# Side-chain swaps in a minibinder against a cytochrome c domain-containing protein

Our target was a cytochrome c domain-containing protein from unclassified Acidobacteriota.

Target sequence, possibly a single domain: MSAQQAPQPRASTRPSGSRPVATVQDLMLAMVDPSSDVVFEAVSTTISIRGQETKTPKNDHEWAVVRNNALTLVEAGNLLMMPGRRIASPASMAAADALAEASTSVAEKASAIELTPDQIAKLVASDRATWIARAQELVAAATRALNATEKKDAEALLDSGDAIDAACEHCHLKYWYPKNKK

Starting minibinder: MKIRLYPDPDDPDEYFVVDINPDTRTARVFYARPLSGGRFHRVPDATLEELVRVALEFLREHPEYTVTVPLRR

Folding the sequences together gives this model.
Amino acid sequence: MSAQQAPQPRASTRPSGSRPVATVQDLMLAMVDPSSDVVFEAVSTTISIRGQETKTPKNDHEWAVVRNNALTLVEAGNLLMMPGRRIASPASMAAADALAEASTSVAEKASAIELTPDQIAKLVASDRATWIARAQELVAAATRALNATEKKDAEALLDSGDAIDAACEHCHLKYWYPKNKK
Amino acid sequence: MKIRLYPDPDDPDEYFVVDINPDTRTARVFYARPLSGGRFHRVPDATLEELVRVALEFLREHPEYTVTVPLRR
């Protein structure tokens, strides 16, 4: 076949899109919280009647577990940037309630400082570039943790925890509890 | 099981959480602020020394436990 075909119209071709399954609330509870906990605690102090000691990953298996969680945190940050993700749904709120342990006296005060899912959605829609920038901060911070696990560098892993904390707080102080008082 | 310990019982806006797993006899200590629905979020406002003190107080009552305190920045 030697003949080159004339160009086809390209306007009708669309790439396949991916669609979010999880709400932002689902991502926080299912991916971000549990994976960041593993990363934060990988270099930690353990205390018992025998005394205090610094714990770090001790072998390839333990480093791989931390690496997988750092990777999960990186990808959760990327998923936050995906368009079309709802903040919450009736299902995600029910799941969050089922997982919570309630303290009625403190819970009532806390509701006054939080944005509702509808308020968060409006804020995100009004300036999506800022939402993306906040998610990129998390991706960058979690990537530092991932790189530390690949080098088995406990000091770098510990240092990455500050960056992850800062990224989490920077996002939450804008979108979740901007009126959080001390 | 999660226990809240208030450094100022008249000001419930910040507290320590002791997150207890009785099956493994382990616990985690962190500092938190309340959220709606009985939830909370971790905050970095407690020093390592304060977290260790809470861990030691828990161990006085529960000497069979091992308590994890994340290293602080």
């Amino acid at each position: 076949m030697s003949a080159q075909q004339a160009p086809q119209p390209r306007a009708s071709t669309r790439p396949s899109g991916s669609r979010p399954v999880a709400t932002v609330q689902d991502l926080m509870l299912a991916m971000v919280d549990p994976s960041s906990d593993v990363v934060f605690e990988a270099v930690s102090t353990t205390i018992s009647i025998r005394g205090q000691e610094t714990k770090t990953p001790k072998n390839d298996h333990e480093w791989a577990v931390v690496r997988n969680n750092a990777l999960t945190l990186v990808e959760a940050g990327n998923l936050l940037m995906m368009p079309g993700r709802r903040i919450a749904s009736p299902a995600s709120m029910a799941a969050a309630d089922a997982l919570a342990e309630a303290s009625t006296s403190v819970a009532e005060k806390a509701s006054a400082i939080e944005l509702t899912p509808d308020q968060i959605a409006k804020l995100v829609a009004s300036d999506r570039a800022t939402w993306i920038a906040r998610a990129q901060e998390l991706v960058a911070a979690a990537t530092r943790a991932l790189n530390a696990t690949e080098k088995k560098d406990a000091e770098a892993l510990l240092d990455s925890g500050d960056a992850i904390d800062a990224a989490c707080e920077h996002c939450h102080l804008k979108y979740w509890y901007p009126k959080n008082k001390k | 099981m999660k226990i809240r310990l208030y450094p100022d019982p008249d000001d419930p806006d910040e507290y320590f959480v002791v997150d207890i797993n009785p099956d493994t006899r382990t616990a985690r200590v962190f500092y938190a602020r309340p959220l709606s629905g009985g939830r909370f979020h971790r905050v970095p406002d407690a020093t390592l020394e304060e977290l260790v003190r809470v861990a030691l107080e828990f161990l006085r009552e529960h000497p069979e436990y091992t308590v994890t305190v994340p290293l602080r920045r």

Every structure and verdict on binding here was predicted from a modelled interface, and none was measured.

## L48H and L56R

We began in the binder's helix, where Leu48 had no steady partner and Leu56 only grazed the target's Ile47. The predicted call on L48H with L56R was better.

His48 settled against the target's Thr45, while Arg56 lay on Ile47 and hydrogen-bonded to Gln52. Arginine can cover a hydrophobic neighbour with its stem and still reach a polar one with its tip, which may have helped, though the swaps were not separated. This variant became the reference, the design to beat.

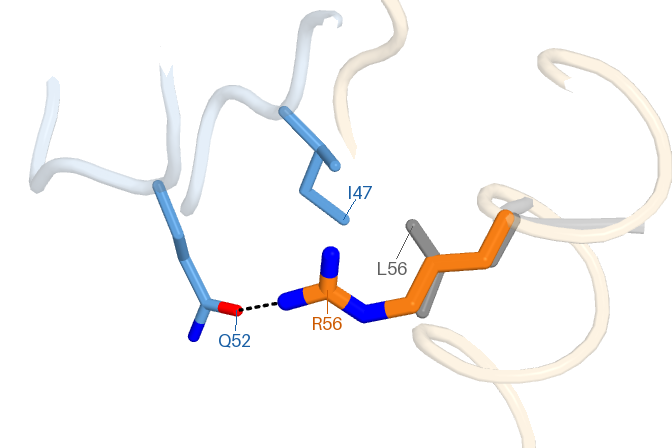
L56R beside target Ile47 and Gln52, with the old side chain gray, the new one orange and target residues blue. These views use one predicted model apiece and draw its polar contacts as dashes; the text goes by what most predictions agree on, which may be fewer bonds.

## R42Q and L71R

Binder Arg42, on the fourth strand, formed salt bridges with the target's Asp37 and Glu41 and leaned on its Phe40. Leu71, in the binder's tail, rested against target Val43, Ser44 and Leu158. Our model suggested that R42Q with L71R hindered recognition.

Gln42 hardly reached Asp37, and Arg71 kept Ser44 and Leu158 but lost Val43. Giving up two salt bridges and putting a charge on a partly greasy patch could each have hurt. We kept the reference.

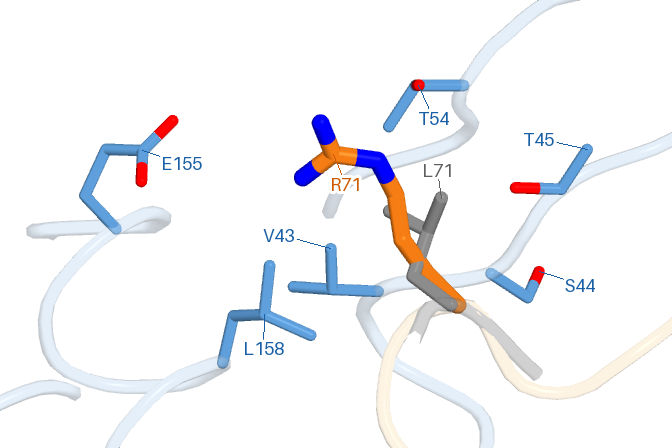
L71R among target Val43, Ser44 and Leu158.

## A32G

Ala32, on the binder's third strand, had no lasting contact with the target. We flagged A32G as probably neutral for predicted affinity.

Glycine made no contact either, so the missing methyl group apparently mattered little. The swap was not kept.

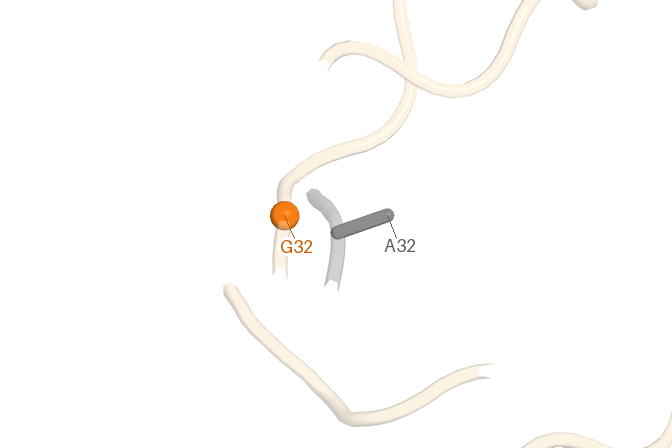
A32G, with no target residue near enough to draw.

## R28H and R42M

Like Arg42, the binder's Arg28 on the third strand paired with target Asp37 and Glu41. With R28H and R42M installed, the design was predicted to be an inferior binder.

His28 still touched Glu41, and Met42 the target's Phe40, but all their salt bridges were gone. Contact without positive charge seemed a poor match for this acidic helix, and the reference stood.

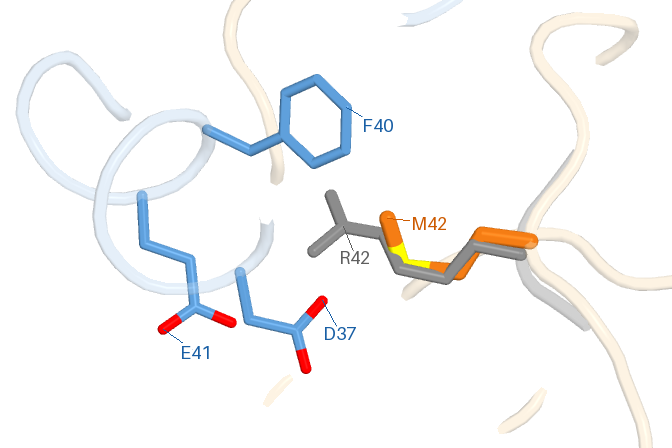
R42M facing target Asp37, Phe40 and Glu41.

## E14R

Glu14, in a binder loop, had paired with the target's Lys182 in the starting model but had no steady partner in the reference. For E14R, the predicted call was better.

Arg14 found no steady partner here either. Elsewhere, binder Pro44 met target Glu169 and binder Leu71 gained a backbone hydrogen bond to target Val43, while a few other contacts faded. Extra positive charge may have suited a largely acidic site, but no direct contact explained the gain. This became the reference.

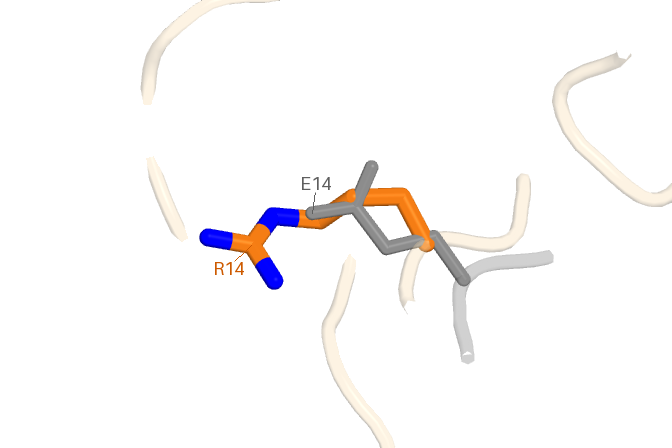
E14R, with no target residue close enough to appear.

## L35V and V43T

The binder's Leu35, on the third strand, lay against target Trp176, and its loop residue Val43 brushed target Tyr177. The model suggested that L35V with V43T weakened recognition.

Val35 only skimmed Tyr177, Thr43 held nothing steadily, and binder Ser36 slipped off target Ser111. Looser contact with the aromatic pair was a possible cause, though we could not assign it to either swap. Neither was carried forward from this variant.

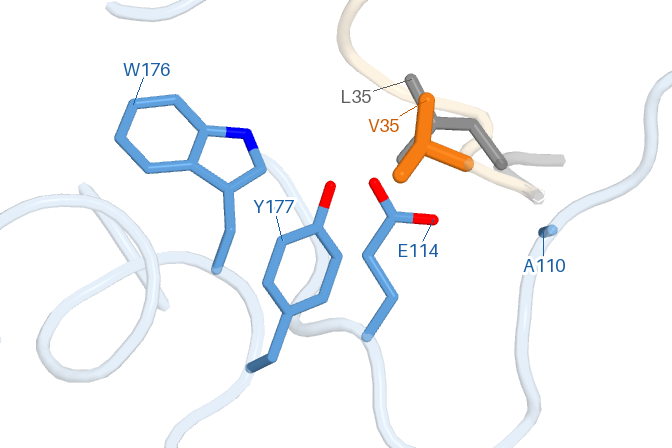
L35V near target Ala110, Glu114, Trp176 and Tyr177.

## M1Q and D13E

Met1, at the binder's tip, was free of the target, and Asp13, in a loop, grazed target Ile113. M1Q with D13E was flagged as unlikely to shift predicted affinity.

Gln1 stayed free, and the longer Glu13 merely brushed Ile113 and Asn180. Both apparently sat too far out to matter, so the reference stayed.

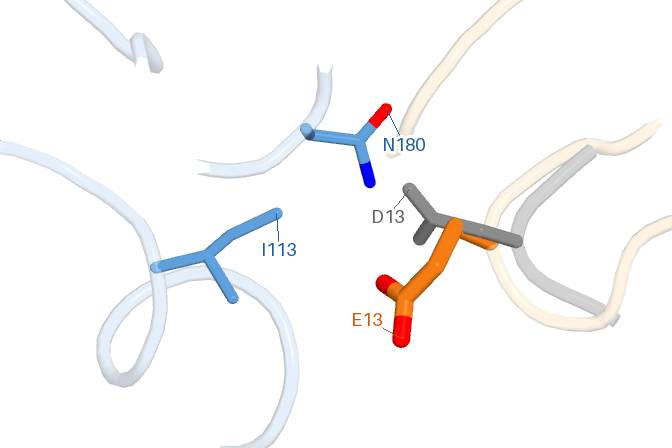
D13E beside target Ile113 and Asn180.

## D45E and V67I

The binder's loop residue Asp45 had no steady contact, while Val67, on its fifth strand, shared a backbone hydrogen bond with target Ile47. With D45E and V67I in place, we had an equivalent predicted binder.

Glu45 reached the target's Lys182 but also approached the like-charged Glu169, effects that may have cancelled. Ile67 preserved the backbone bond, as one strand-favoring residue replacing another often does. We kept neither.

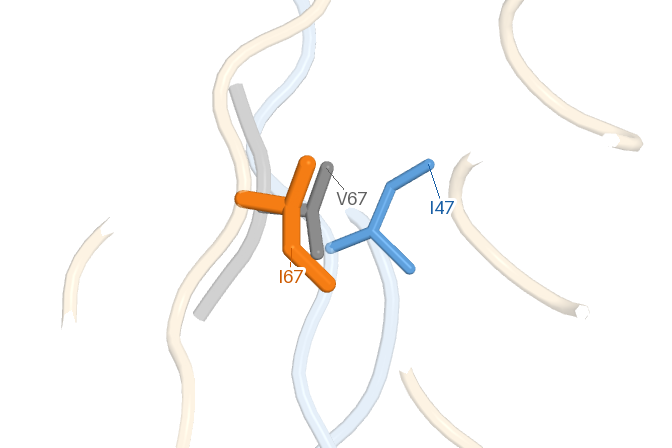
V67I next to target Ile47.

## R28L and H48F

Binder Arg28 held its salt bridges to target Asp37 and Glu41, and binder His48 by now hydrogen-bonded to target Thr45. The predicted call on R28L with H48F was far worse.

Leu28 scarcely touched Glu41, and Phe48 rested on Thr45 with no way to hydrogen-bond. Binder Leu71 also lost its backbone bond. Replacing two polar partners with hydrocarbon probably explained the large drop, and the variant was set aside.

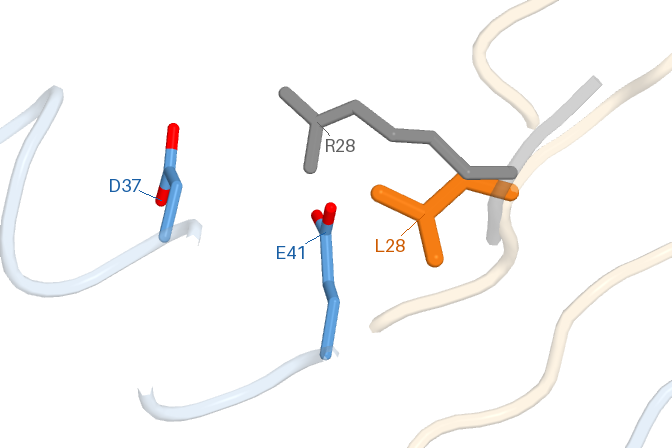
R28L opposite target Asp37 and Glu41.

## R56D and R72G

Binder Arg56 spanned target Ile47 and Gln52, and Arg72, in the tail, formed a salt bridge with target Asp165. Our model suggested that R56D with R72G impaired recognition.

The short Asp56 barely reached Ile47, Gly72 only grazed Leu158 and Asp162, and binder His48 lost its hydrogen bond. Lost reach and lost positive charge were both plausible causes. The reference was unchanged.

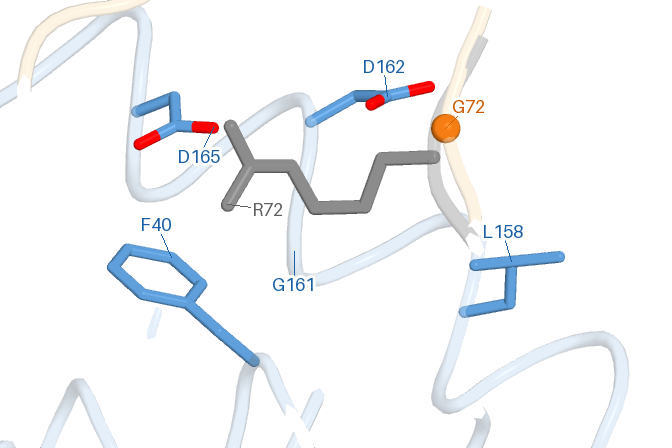
R72G near target Phe40, Leu158, Asp162 and Asp165.

## R4E and L35V

Arg4, on the binder's first strand, had no steady target contact, and Leu35 still lay against target Trp176. R4E with L35V drew a flag for a possible gain in predicted affinity.

Glu4 made no contact, and this time Val35 stayed on Trp176. The contacts did not explain the improvement. But notice that L35V had now appeared in both a losing and a winning pair, so valine could be accommodated, and the accompanying swap seemed to matter. Both swaps entered the reference.

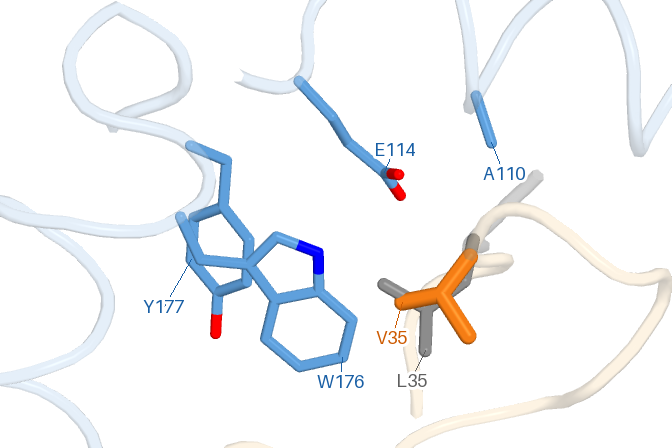
L35V with target Trp176, Tyr177, Ala110 and Glu114.

## L71I

Binder Leu71 nestled against target Val43, Ser44 and Leu158, with a backbone hydrogen bond to Val43. Carrying L71I, the binder was expected to perform about the same.

Isoleucine kept all three neighbours but lost the backbone bond. A similarly sized hydrophobic side chain was apparently enough here. We stayed with leucine.

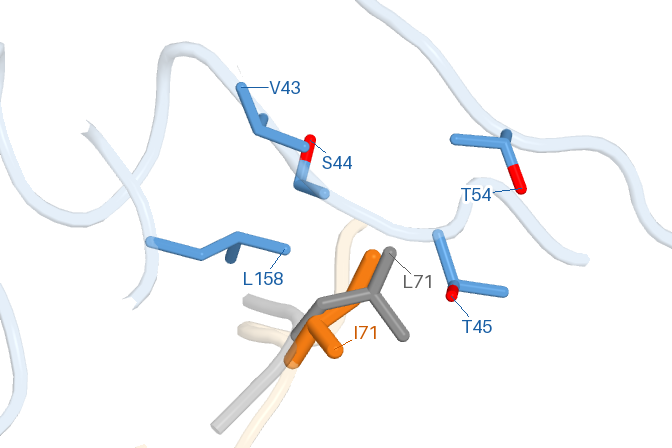
L71I against target Val43, Ser44 and Leu158.

## D11N and A55Q

Asp11, in a binder loop, lightly touched target Lys182, and Ala55, in the helix, lightly touched target Ile47. For D11N with A55Q, the predicted call was far worse.

Asn11 lost its contact, whereas Gln55 pressed on Ile47 and hydrogen-bonded to the backbone of target Thr45. Farther away, binder Arg42 lost its bridge to Asp37, and binder Arg39 left target Leu29 and Leu99. Perhaps the larger glutamine shifted the fit, though the lost charge at position 11 could also have counted. We dropped both.

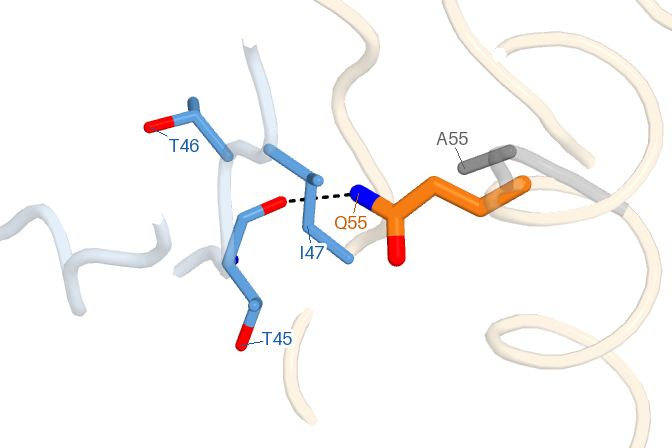
A55Q alongside target Thr45, Thr46 and Ile47.

## R39W and R42M

On the binder's fourth strand, Arg39 lay across target Leu29 and Leu99, and Arg42 bridged to Asp37 and Glu41. The model suggested that R39W with R42M hindered recognition.

Trp39 kept both leucines and added target Ala96 and Ala100, with a hydrogen bond to the Ala96 backbone. Met42, however, retained only the target's Phe40, and binder Gly38 lost a backbone bond to Glu101. The lost salt bridges may have outweighed the extra contacts, leaving tryptophan's own worth unknown. The reference held.

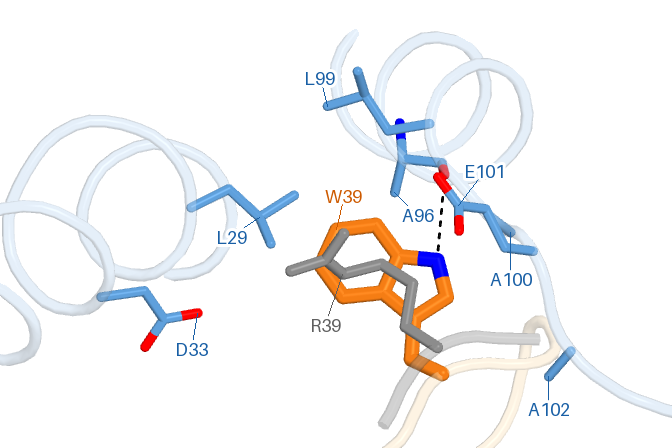
R39W among target Leu29, Ala96, Leu99 and Ala100.

## R28Y and R33H

On the binder's third strand, Arg28 paired with target Asp37 and Glu41, while Arg33 leaned on Tyr177 and hydrogen-bonded to Asn180. We flagged R28Y with R33H for a large predicted loss of affinity.

The new rings kept contact with Glu41 and Tyr177 respectively, but the polar links vanished, and binder Arg42 lost its bridge to Glu41 as well. Weakened charge pairing was again a likely contributor. Neither swap was retained.

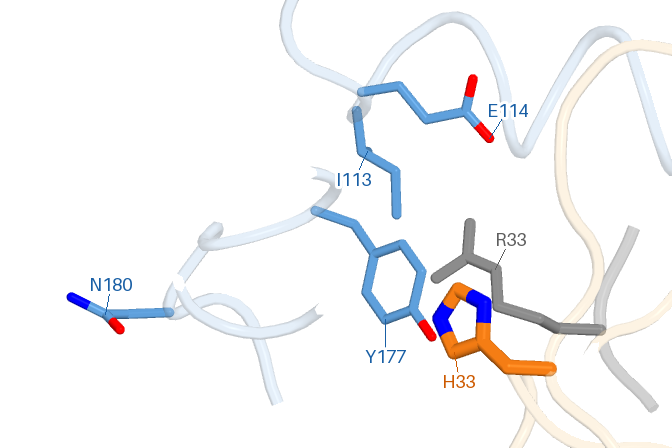
R33H near target Ile113, Glu114, Tyr177 and Asn180.

## F40L

The binder's own Phe40, on its fourth strand, touched Ala102 in a target loop. With F40L installed, the model predicted an equivalent binder.

Leu40 touched the neighbouring Glu101 instead, which suggested that this contact did not require an aromatic ring. The reference kept phenylalanine.

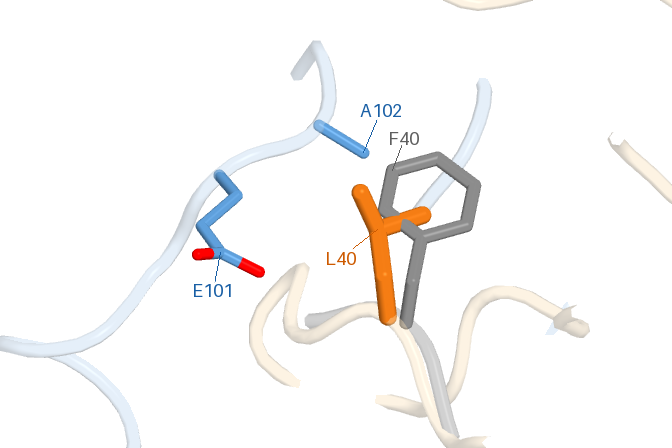
F40L beside target Glu101 and Ala102.

## G38P and R42F

Binder Gly38, on the fourth strand, made backbone hydrogen bonds with target Glu101 and Ala102, while Arg42 held Asp37 and Glu41. The predicted call on G38P with R42F was worse.

Pro38 retained backbone bonding to both partners and added contacts with Ala100, Ala102 and Ala107. Phe42 lay against target Phe40 and Asp165 without salt bridges. That loss was the more obvious suspect, though proline was not tested alone. We kept the reference.

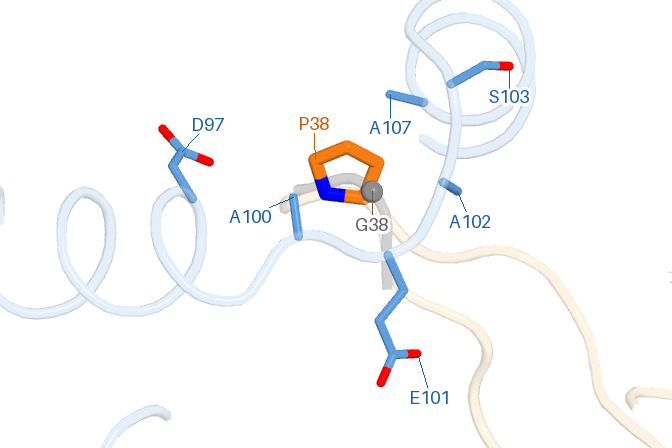
G38P beside target Ala100, Glu101, Ala102 and Ala107.

## R42Y

Here binder Arg42 changed on its own, starting from salt bridges with target Asp37 and Glu41 and a contact with target Phe40. Our model suggested that R42Y hindered recognition.

Tyr42 kept Phe40 and hydrogen-bonded to Asp165, yet neither appeared to make up for the salt bridges. This fitted the glutamine, methionine and phenylalanine variants, which had all removed the same charge. Arginine stayed.

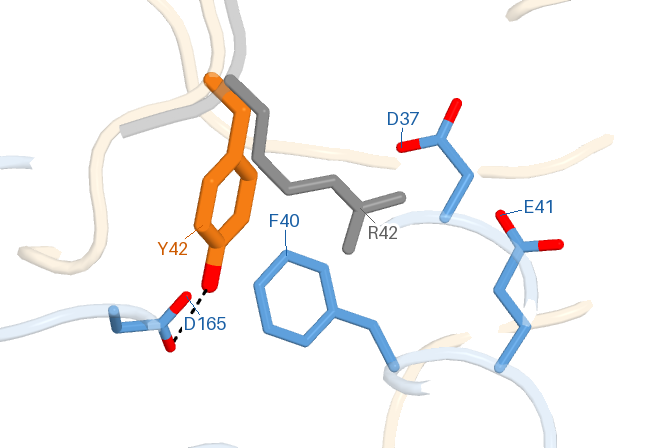
R42Y among target Asp37, Phe40, Glu41 and Asp165.

## The resulting design

The best design carried R4E, E14R, L35V, L48H and L56R. It was predicted to bind far better than the start, with a confidently modelled interface.

Final sequence: MKIELYPDPDDPDRYFVVDINPDTRTARVFYARPVSGGRFHRVPDATHEELVRVAREFLREHPEYTVTVPLRR

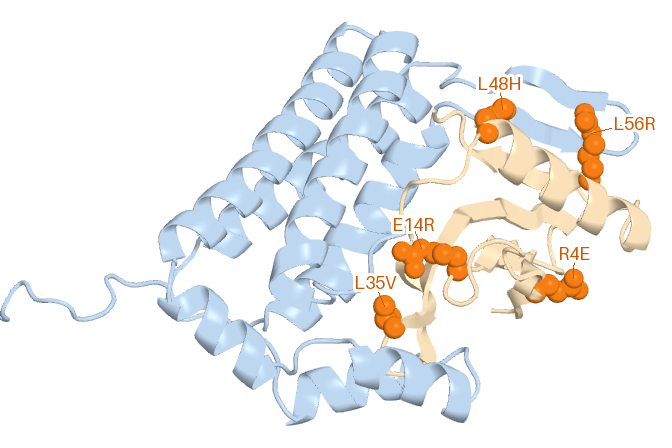
The final complex, with the target pale blue, the binder pale orange and side chains differing from the start as orange spheres.

## What this target wanted

Above all, the predictions favored positive charge facing the target's Asp37 and Glu41. The evidence was firmest for binder Arg42, and Arg28 pointed the same way, although it was never swapped alone.

Along the target's strand, they favored binder His48 at Thr45 and a long, polar-tipped Arg56 at Ile47 and Gln52, with backbone pairing from Val67 and Val69. Binder position 71 took leucine or isoleucine against Leu158, and Arg72 supplied a charge for Asp165.

Around the target's Trp176, Tyr177 and Asn180, the favored design offered a hydrophobic Val35, His41 against both rings, and hydrogen bonds from Arg33 and Arg14, the latter seen in the final model. Binder Gly38 paired with the backbone of target Glu101 and Ala102, while Arg39 covered Leu29 and Leu99. Binder positions 1, 13, 32, 40, 45 and 67 tolerated the modest swaps tried.

The predictions argued against neutral side chains at binder positions 28 and 42, even ones that added contacts. From paired swaps only, they also advised caution about shortening Arg56 or Arg72, charging position 71, or enlarging Ala55.